# Nanobody variants against a bacterial DUF503 protein

The target is a bacterial DUF503 domain-containing protein, or possibly one domain of it. The site is one face of a helix and the strand beside it.

Target sequence: MIVGVLTLDLFFPHARSLKDKRRVLHGFKDRLRRQNVAVAEIEFQDKWQRSRLGIVTLNSHQALVDEVLGRVLADAGGLLEAEVSGREIRYV

Starting nanobody: QVQLQESGGGLVQAGGSLRLSCTTSGRTSIIKYVSWFRQAPGEEREFVGAILIAIDRIYYADSVKGRFTISRDNAKNTFYLQMNSLKTEDTAVYYCAASNSFKPSKDPSDYDYWGQGTQVTVSS

Here is the predicted structure of the unmutated complex.
Amino acid sequence: MIVGVLTLDLFFPHARSLKDKRRVLHGFKDRLRRQNVAVAEIEFQDKWQRSRLGIVTLNSHQALVDEVLGRVLADAGGLLEAEVSGREIRYV
Amino acid sequence: QVQLQESGGGLVQAGGSLRLSCTTSGRTSIIKYVSWFRQAPGEEREFVGAILIAIDRIYYADSVKGRFTISRDNAKNTFYLQMNSLKTEDTAVYYCAASNSFKPSKDPSDYDYWGQGTQVTVSS
């Protein structure tokens, strides 16, 4: 059993309120619903222009975990209203 | 469309080193997975190694692990294959290939885009 953990930092250059940020985060989380992941904001909940997400997936082999995390990072990179400012991947 | 161009092949003595380059151009944002393959005369293309771009995860064939290293330079849209401790068995045409799939694969038929190849010859 391999557990992949992605810590994803996002920057929201156009957000003018927490509501603006939360709308963008909600849209991103909706995109991830078809992926085998759990996702949560783990830090910067009170910041308009920052978020840190924790994302986890598990599978029998690391290559399957890598495929899912690759899709998640590509989806994050395609966001129009947020930028990926950092990422860290670890396996448990 | 995506174009791939290999370079850096040549003749080298056994035990020597060589660095191959794979320069990508065109609509490179669709590339998810880049691999190196090699083909000796009369043989099928053999997987050498690959990188899953989004996470920088690198895979190697057992026959080259510890001797070959894959890297990239995003500013130049270029992927590298550093080949050390070369053996005569490493003699082949080396190809880079690219896929728009996140699924790692050692099967040449899973790759959408190919370079023309560069010859590597290792003399004894």
């Amino acid at each position: 059993m391999i557990v992949g953990v992605l810590t994803l930092d996002l920057f929201f250059p156009h957000a003018r309120s927490l509501k603006d940020k939360r709308r963008v985060l909600h849209g991103f989380k909706d995109r991830l619903r078809r992926q085998n992941v759990a996702v949560a904001e783990i830090e910067f909940q009170d910041k308009w222009q920052r978020s840190r997400l924790g994302i986890v997936t598990l599978n029998s082999h690391q290559a399957l975990v890598d495929e899912v995390l690759g899709r998640v990072l590509a989806d994050a990179g395609g966001l129009l209203e947020a930028e990926v400012s950092g990422r860290e991947i670890r396996y448990v | 469309q995506v174009q791939l161009q290999e370079s850096g092949g040549g003749l080298v003595q056994a035990g020597g080193s060589l660095r191959l380059s794979c320069t990508t151009s065109g609509r490179t944002s669709i590339i998810k997975y880049v691999s190196w393959f090699r083909q000796a005369p009369g043989e099928e293309r053999e997987f050498v190694g690959a990188i899953l771009i989004a996470i920088d995860r690198i895979y190697y064939a057992d026959s080259v692990k510890g001797r070959f290293t894959i890297s990239r330079d995003n500013a130049k849209n270029t992927f590298y294959l550093q080949m050390n401790s070369l053996k005569t068995e490493d003699t082949a045409v080396y190809y880079c290939a690219a896929s728009n799939s996140f699924k790692p694969s050692k099967d040449p038929s899973d790759y959408d885009y190919w370079g023309q190849g560069t010859q590597v010859t290792v003399s004894s």

All structures and binding effects here are computed, not measured, and reflect how a structure prediction model rates each interface. Numbering is sequential along each chain.

The nanobody's CDR2 sets Ile55 against target Asp66, Leu69, Leu73 and Ile89. Binder Leu52, Arg57 and Tyr59 also converge on Asp66, while binder Asp56 and the backbone of Ala54 engage target Arg87. From CDR3, Phe102, Lys103 and Pro104 lie along the helix. Each variant is made from, and compared with, the best design so far, called the baseline. All changes are in the binder.

1. Glutamine in place of Ile53 and glutamate in place of Asp56 come out far behind in the prediction. Ile53 has no steady target contact, whereas Asp56 forms a salt bridge with target Arg87. The variant cannot be placed reliably. Glutamate keeps the charge, so its extra length, or lost support for the loop at 53, may be responsible.

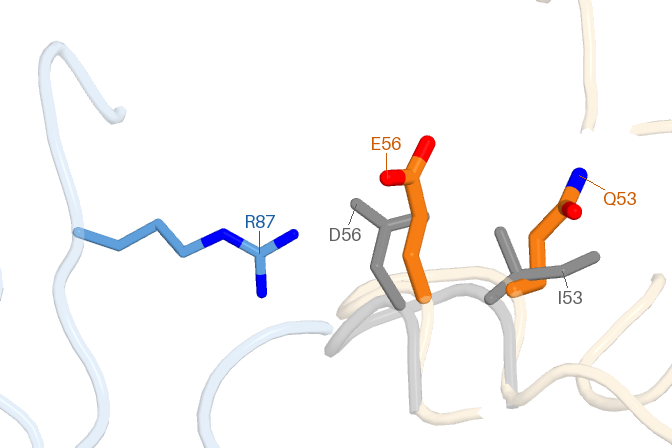
Glu56 and Gln53 overlaid on the baseline pose with target Arg87, showing old side chains in gray, new ones in orange and target residues in blue. Here and below, any dashes link polar atoms that lie close in one sampled model; the description keeps to bonds found in a majority of the models.

2. Valine in place of Ile53, tryptophan in place of Ile55, and leucine in place of both Asp56 and Tyr59 are predicted to weaken binding greatly. No convincing complex emerges. Leucines can supply neither the salt bridge to target Arg87 nor the hydrogen bond to target Asp66, and tryptophan may crowd the helix.

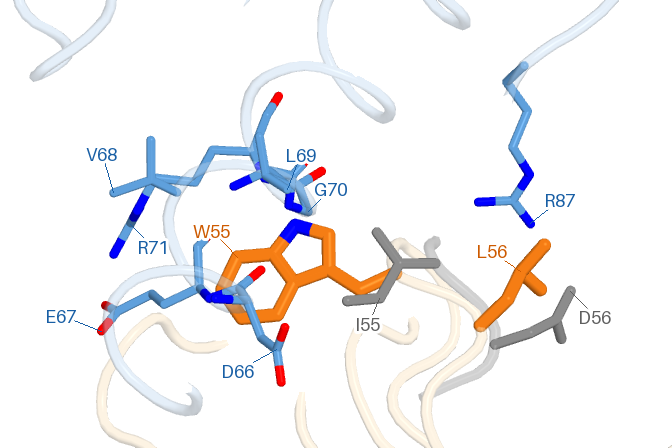
Trp55 and Leu56 overlaid on the baseline pose, with target Asp66, Leu69 and Arg87.

3. A variant with lysine in place of Asp56, asparagine in place of Arg57, methionine in place of Phe102 and glycine in place of Lys103 is expected to reduce affinity sharply. Its position is uncertain. The changes remove the salt-bridge partners of target Arg87 and Asp66, along with the ring over target Gly70, and any of these losses could matter.

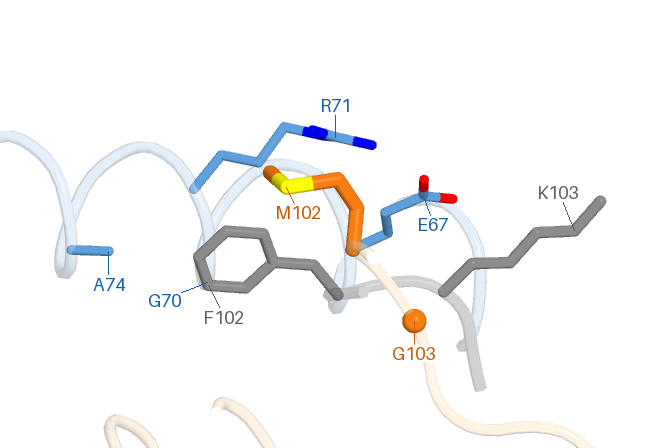
Met102 and Gly103 overlaid on the baseline pose, with target Glu67, Gly70, Arg71 and Ala74.

4. Tryptophan in place of Ile55, now alone, is predicted to be strongly deleterious. Isoleucine fits against the hydrophobic patch of target Leu69, Leu73 and Ile89, and this change is enough to lose a dependable pose. The indole is probably too bulky for the space between helix and strand.

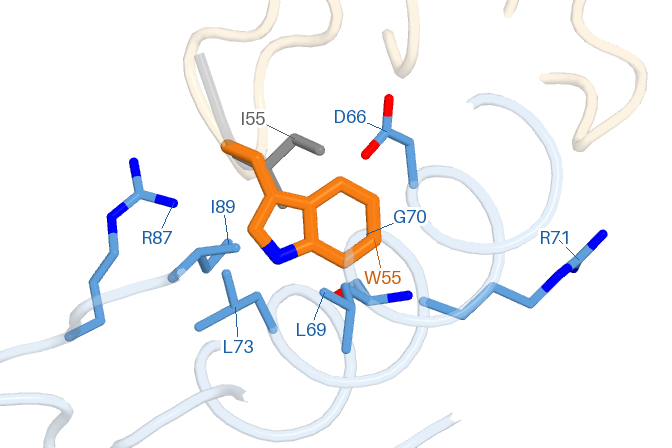
Trp55 overlaid on the baseline pose, with target Leu69, Leu73 and Ile89.

5. With glutamine in place of Ala54 and tryptophan in place of Phe102, the variant comes out ahead in the prediction and becomes the baseline. Gln54 keeps the contact with target Gly70 and its backbone hydrogen bond to Arg87. Trp102 covers target Glu67, Gly70 and Arg71 but here misses Ala74, and binder Lys103 stops packing against Glu67. The larger side chains may bury more surface, although the contacts show no clear gain.

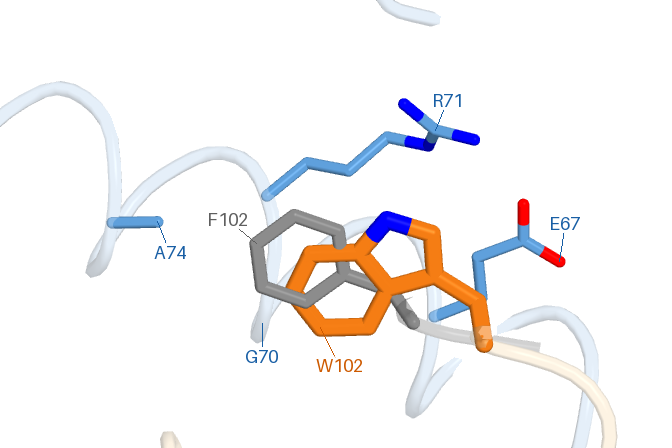
Tryptophan in place of Phe102, with target Glu67, Gly70, Arg71 and Ala74.

6. Tyrosine in place of Pro104 is predicted to strengthen binding and is carried forward. Like proline, it rests on target Ala63. Binder Tyr59 now touches Ala63 too, and binder Gln54 reaches target Leu73 and Ala74, while binder Arg57 loses its packing and hydrogen bond with target Tyr91. Exchanging rigid proline for a broad ring may let the nanobody settle more closely along the helix.

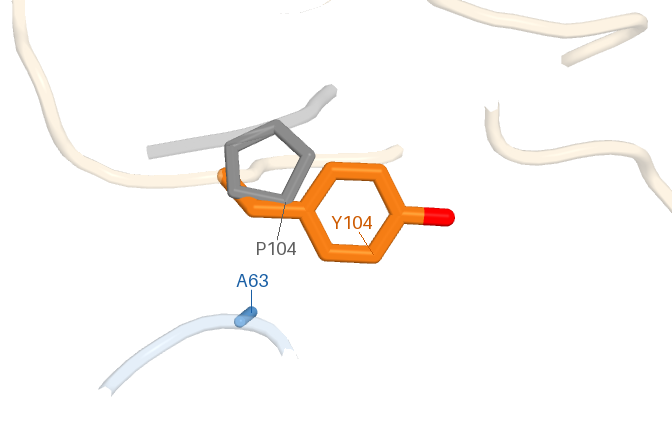
Tyrosine in place of Pro104, with target Ala63.

7. Arginine in place of Leu52 and histidine in place of Trp102 fall far behind in the prediction. Leucine leans on target Asp66, and tryptophan now spans the helix from Glu67 to Ala74. Arginine could in principle pair with Asp66, but no reliable arrangement appears. Both positions may prefer nonpolar packing.

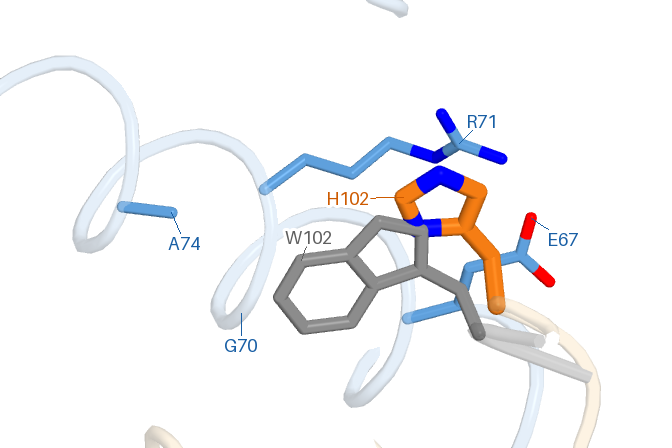
His102 overlaid on the baseline pose, with target Glu67, Gly70, Arg71 and Ala74.

8. Tyrosine in place of Arg57 and glutamine in place of Tyr104 are expected to reduce affinity greatly. Arg57 touches target Gln62 and pairs with Asp66, while Tyr104 covers target Ala63. The variant's placement is doubtful, plausibly because it lacks the positive charge, the ring at 104, or both.

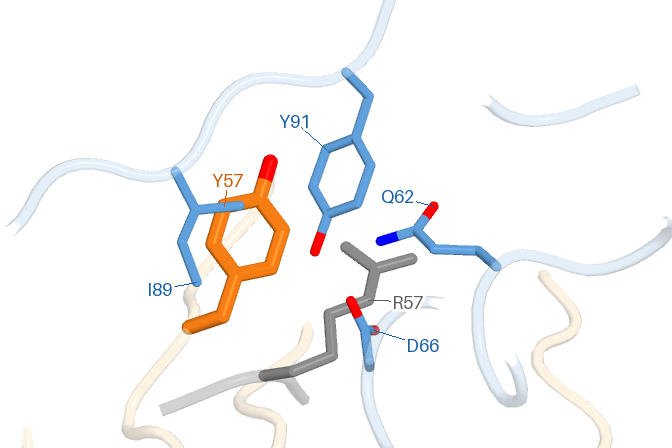
Tyrosine in place of Arg57, with target Gln62, Asp66, Ile89 and Tyr91.

9. Valine in place of both Ile55 and Tyr104 is predicted to be severely deleterious. The model finds no trustworthy fit. Valine is only one carbon smaller than isoleucine but may fall short of target Leu69 and Ile89. Losing the ring against target Ala63 could equally be the cause.

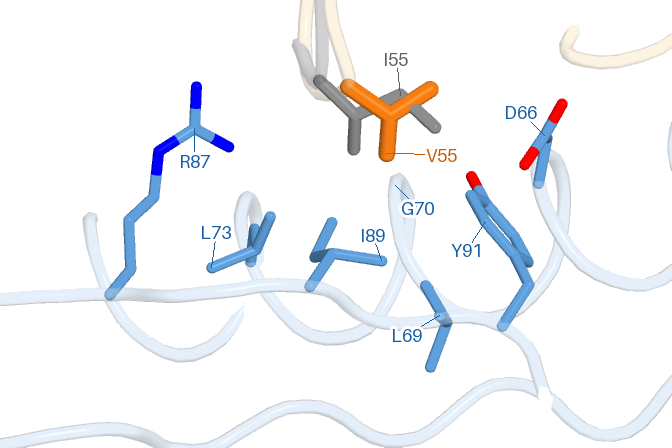
Valine in place of Ile55, with target Asp66, Leu69, Leu73 and Ile89.

10. Isoleucine in place of Leu52 and threonine in place of Arg57 are predicted to weaken binding substantially. Both original residues contact target Asp66, and without them the pose is uncertain. Short, neutral threonine cannot replace the salt bridge, and isoleucine's different branching may disturb the packing beside it.

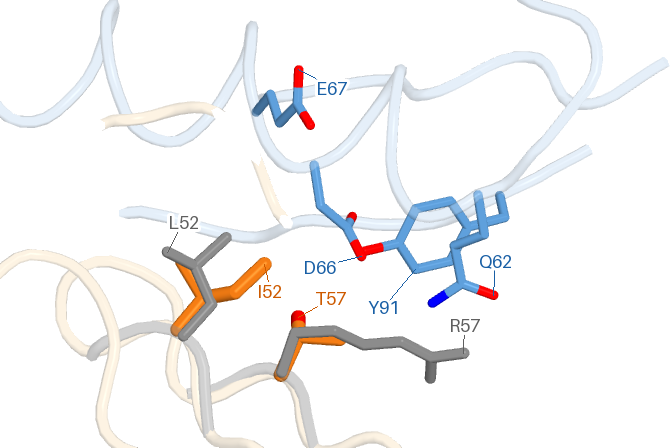
Thr57 and Ile52, with target Gln62, Asp66, Glu67 and Tyr91.

11. Arginine in place of Lys32, glutamate in place of Gln54, threonine in place of Asn100 and phenylalanine in place of Trp102 are together predicted to be beneficial, giving a new baseline. Arg32 in CDR1 just grazes target Ala74, and position 100 still has no steady contact. Glu54 and Phe102 keep their predecessors' partners. Glutamate might complement target Arg71 or Arg87, but no salt bridge appears, and the contacts leave the gain unexplained.

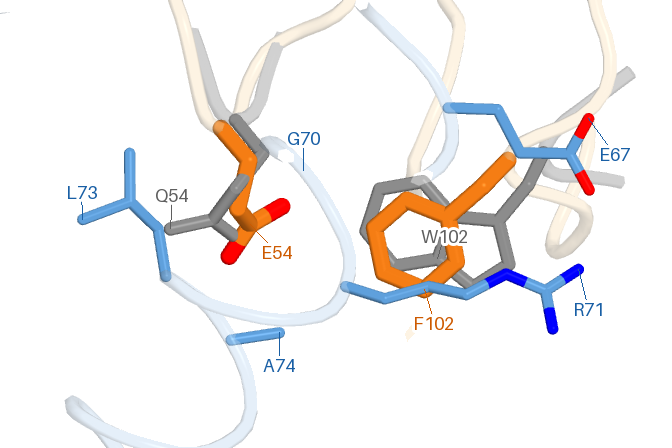
Glu54 and Phe102, with target Glu67, Gly70, Arg71, Leu73 and Ala74.

12. Tyrosine in place of Lys103 is predicted to be neutral and is not kept. Lysine only brushes target Glu67. Tyrosine meets target Gly27, Phe28, Arg31 and Leu79 and hydrogen-bonds to the backbone of Asp75. The nanobody takes a different pose, however, so these contacts are not additions to the existing interface.

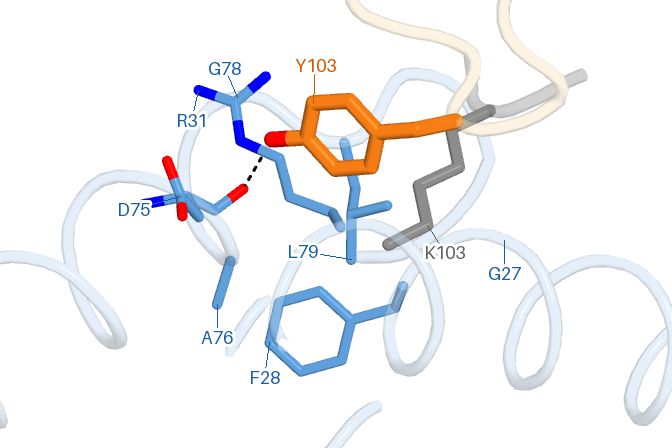
Tyrosine in place of Lys103, with the old binder overlaid on the new pose and target Phe28, Arg31, Asp75 and Leu79.

13. Valine in place of Asp56, leucine in place of Arg57, glutamate in place of Tyr59 and asparagine in place of Phe102 come out far behind in the prediction. No credible pose remains. The variant gives up the salt bridges, the ring on the helix, and the hydrogen bond that Arg57 again makes to target Tyr91 in this baseline. Glu59 may also repel target Asp66.

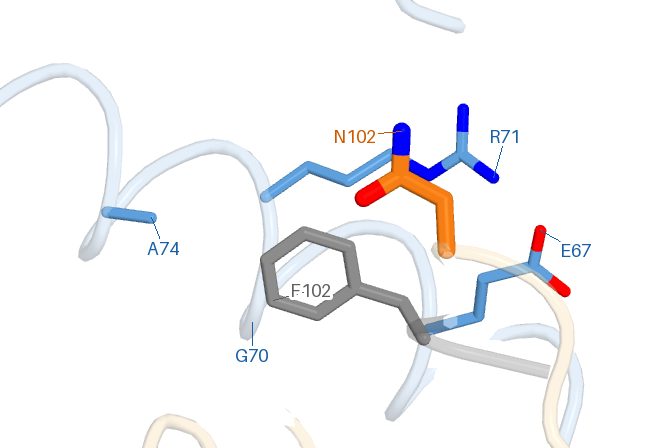
Asn102 overlaid on the baseline pose, with target Glu67, Gly70, Arg71 and Ala74.

14. Valine in place of Glu54 is expected to leave affinity about the same, so the baseline stands. Valine retains target Gly70, Leu73 and the backbone hydrogen bond to Arg87, though it misses Ala74, and binder Ile55 loses touch with target Leu69. This suggests that negative charge at 54 is dispensable.

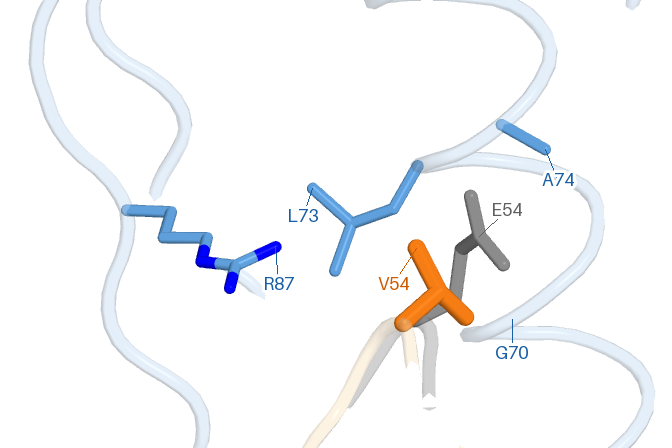
Valine in place of Glu54, with target Gly70, Leu73, Ala74 and Arg87.

15. Lysine in place of Arg32, arginine in place of Ile55, glutamate in place of Asp56 and phenylalanine in place of Tyr104 are predicted to weaken binding drastically. The complex is poorly defined. Arg55 is a likely contributor, bringing a long, charged side chain to target Leu69 and Ile89, though Glu56 could also strain the bridge to target Arg87.

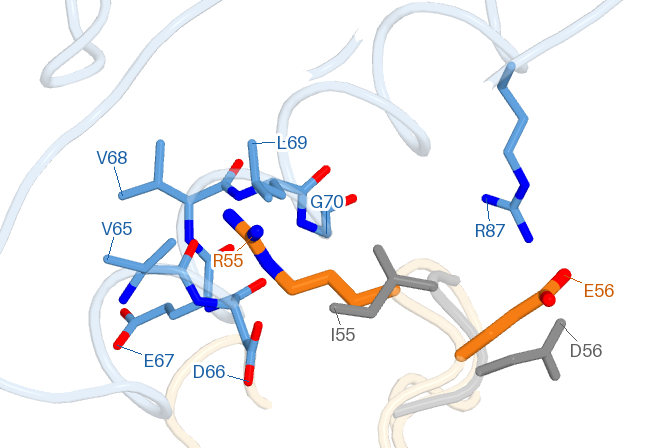
Arg55 and Glu56 overlaid on the baseline pose, with target Asp66, Leu69 and Arg87.

16. Alanine in place of Glu54 and phenylalanine in place of Tyr104 are expected to reduce affinity. Alanine keeps target Gly70 and the backbone hydrogen bond to Arg87 but no longer reaches Leu73 or Ala74. Phenylalanine still covers target Ala63. Lost packing at 54 is the more visible explanation, although the missing hydroxyl may contribute.

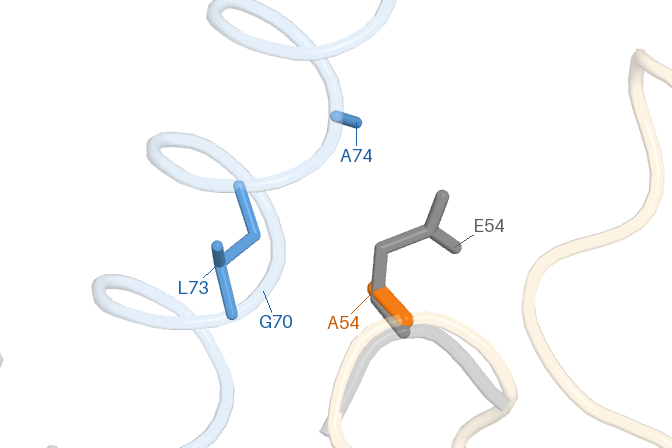
Alanine in place of Glu54, with target Gly70, Leu73 and Ala74.

17. With phenylalanine in place of Glu54 and arginine in place of Phe102, the variant lands far behind in the prediction. Both original residues lie over target Gly70 and Ala74, a flat, nonpolar stretch of helix. A ring at 54 may crowd it, and Arg102 may be repelled by target Arg71, but the pose is too uncertain to tell.

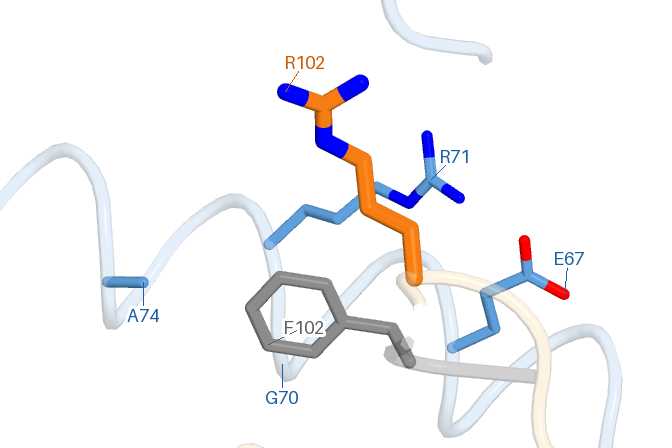
Arg102 overlaid on the baseline pose, with target Glu67, Gly70, Arg71 and Ala74.

18. Aspartate in place of Glu54, glycine in place of Arg57, isoleucine in place of Phe102 and valine in place of Lys103 are predicted to be highly deleterious. The nanobody finds no well-supported position. Glycine offers no side chain to target Asp66 or Tyr91, and the smaller residues at 54 and 102 probably cover less helix.

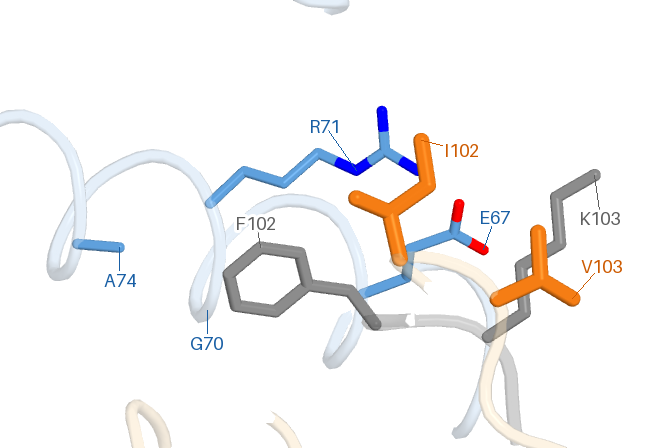
Ile102 and Val103 overlaid on the baseline pose, with target Glu67, Gly70, Arg71 and Ala74.

The best design is variant 11, which differs from the start by Arg32, Glu54, Thr100 and Tyr104. It comes out far ahead of the starting nanobody in the prediction, with an interface modelled at moderate confidence.

Final sequence: QVQLQESGGGLVQAGGSLRLSCTTSGRTSIIRYVSWFRQAPGEEREFVGAILIEIDRIYYADSVKGRFTISRDNAKNTFYLQMNSLKTEDTAVYYCAASTSFKYSKDPSDYDYWGQGTQVTVSS

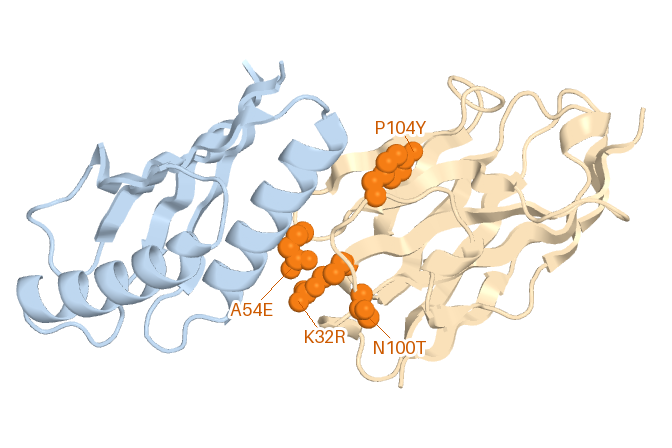
The final complex, with the target pale blue, the binder pale orange and side chains that differ from the start as orange spheres.

Against this target, the predictions favor snug hydrophobic packing flanked by paired charges. Binder Ile55 fits against target Leu69 and Ile89, binder Asp56 pairs with target Arg87, and binder Arg57, with Leu52 and Tyr59 alongside, holds target Asp66. Every variant altering these binder residues falls far behind, although only tryptophan at 55 is tested alone.

Along the helix, the predictions favor an aromatic ring at binder position 102, phenylalanine or tryptophan, over the space left by target Gly70, and tyrosine at 104 against target Ala63. Position 54 appears to want a medium-sized side chain, such as glutamate or valine, that reaches target Leu73. The predictions argue against a bulky ring at 55 and, less directly, against breaking the salt bridges, putting charge at 55, shrinking 54 to alanine or replacing the large ring at 102 with a polar or aliphatic side chain.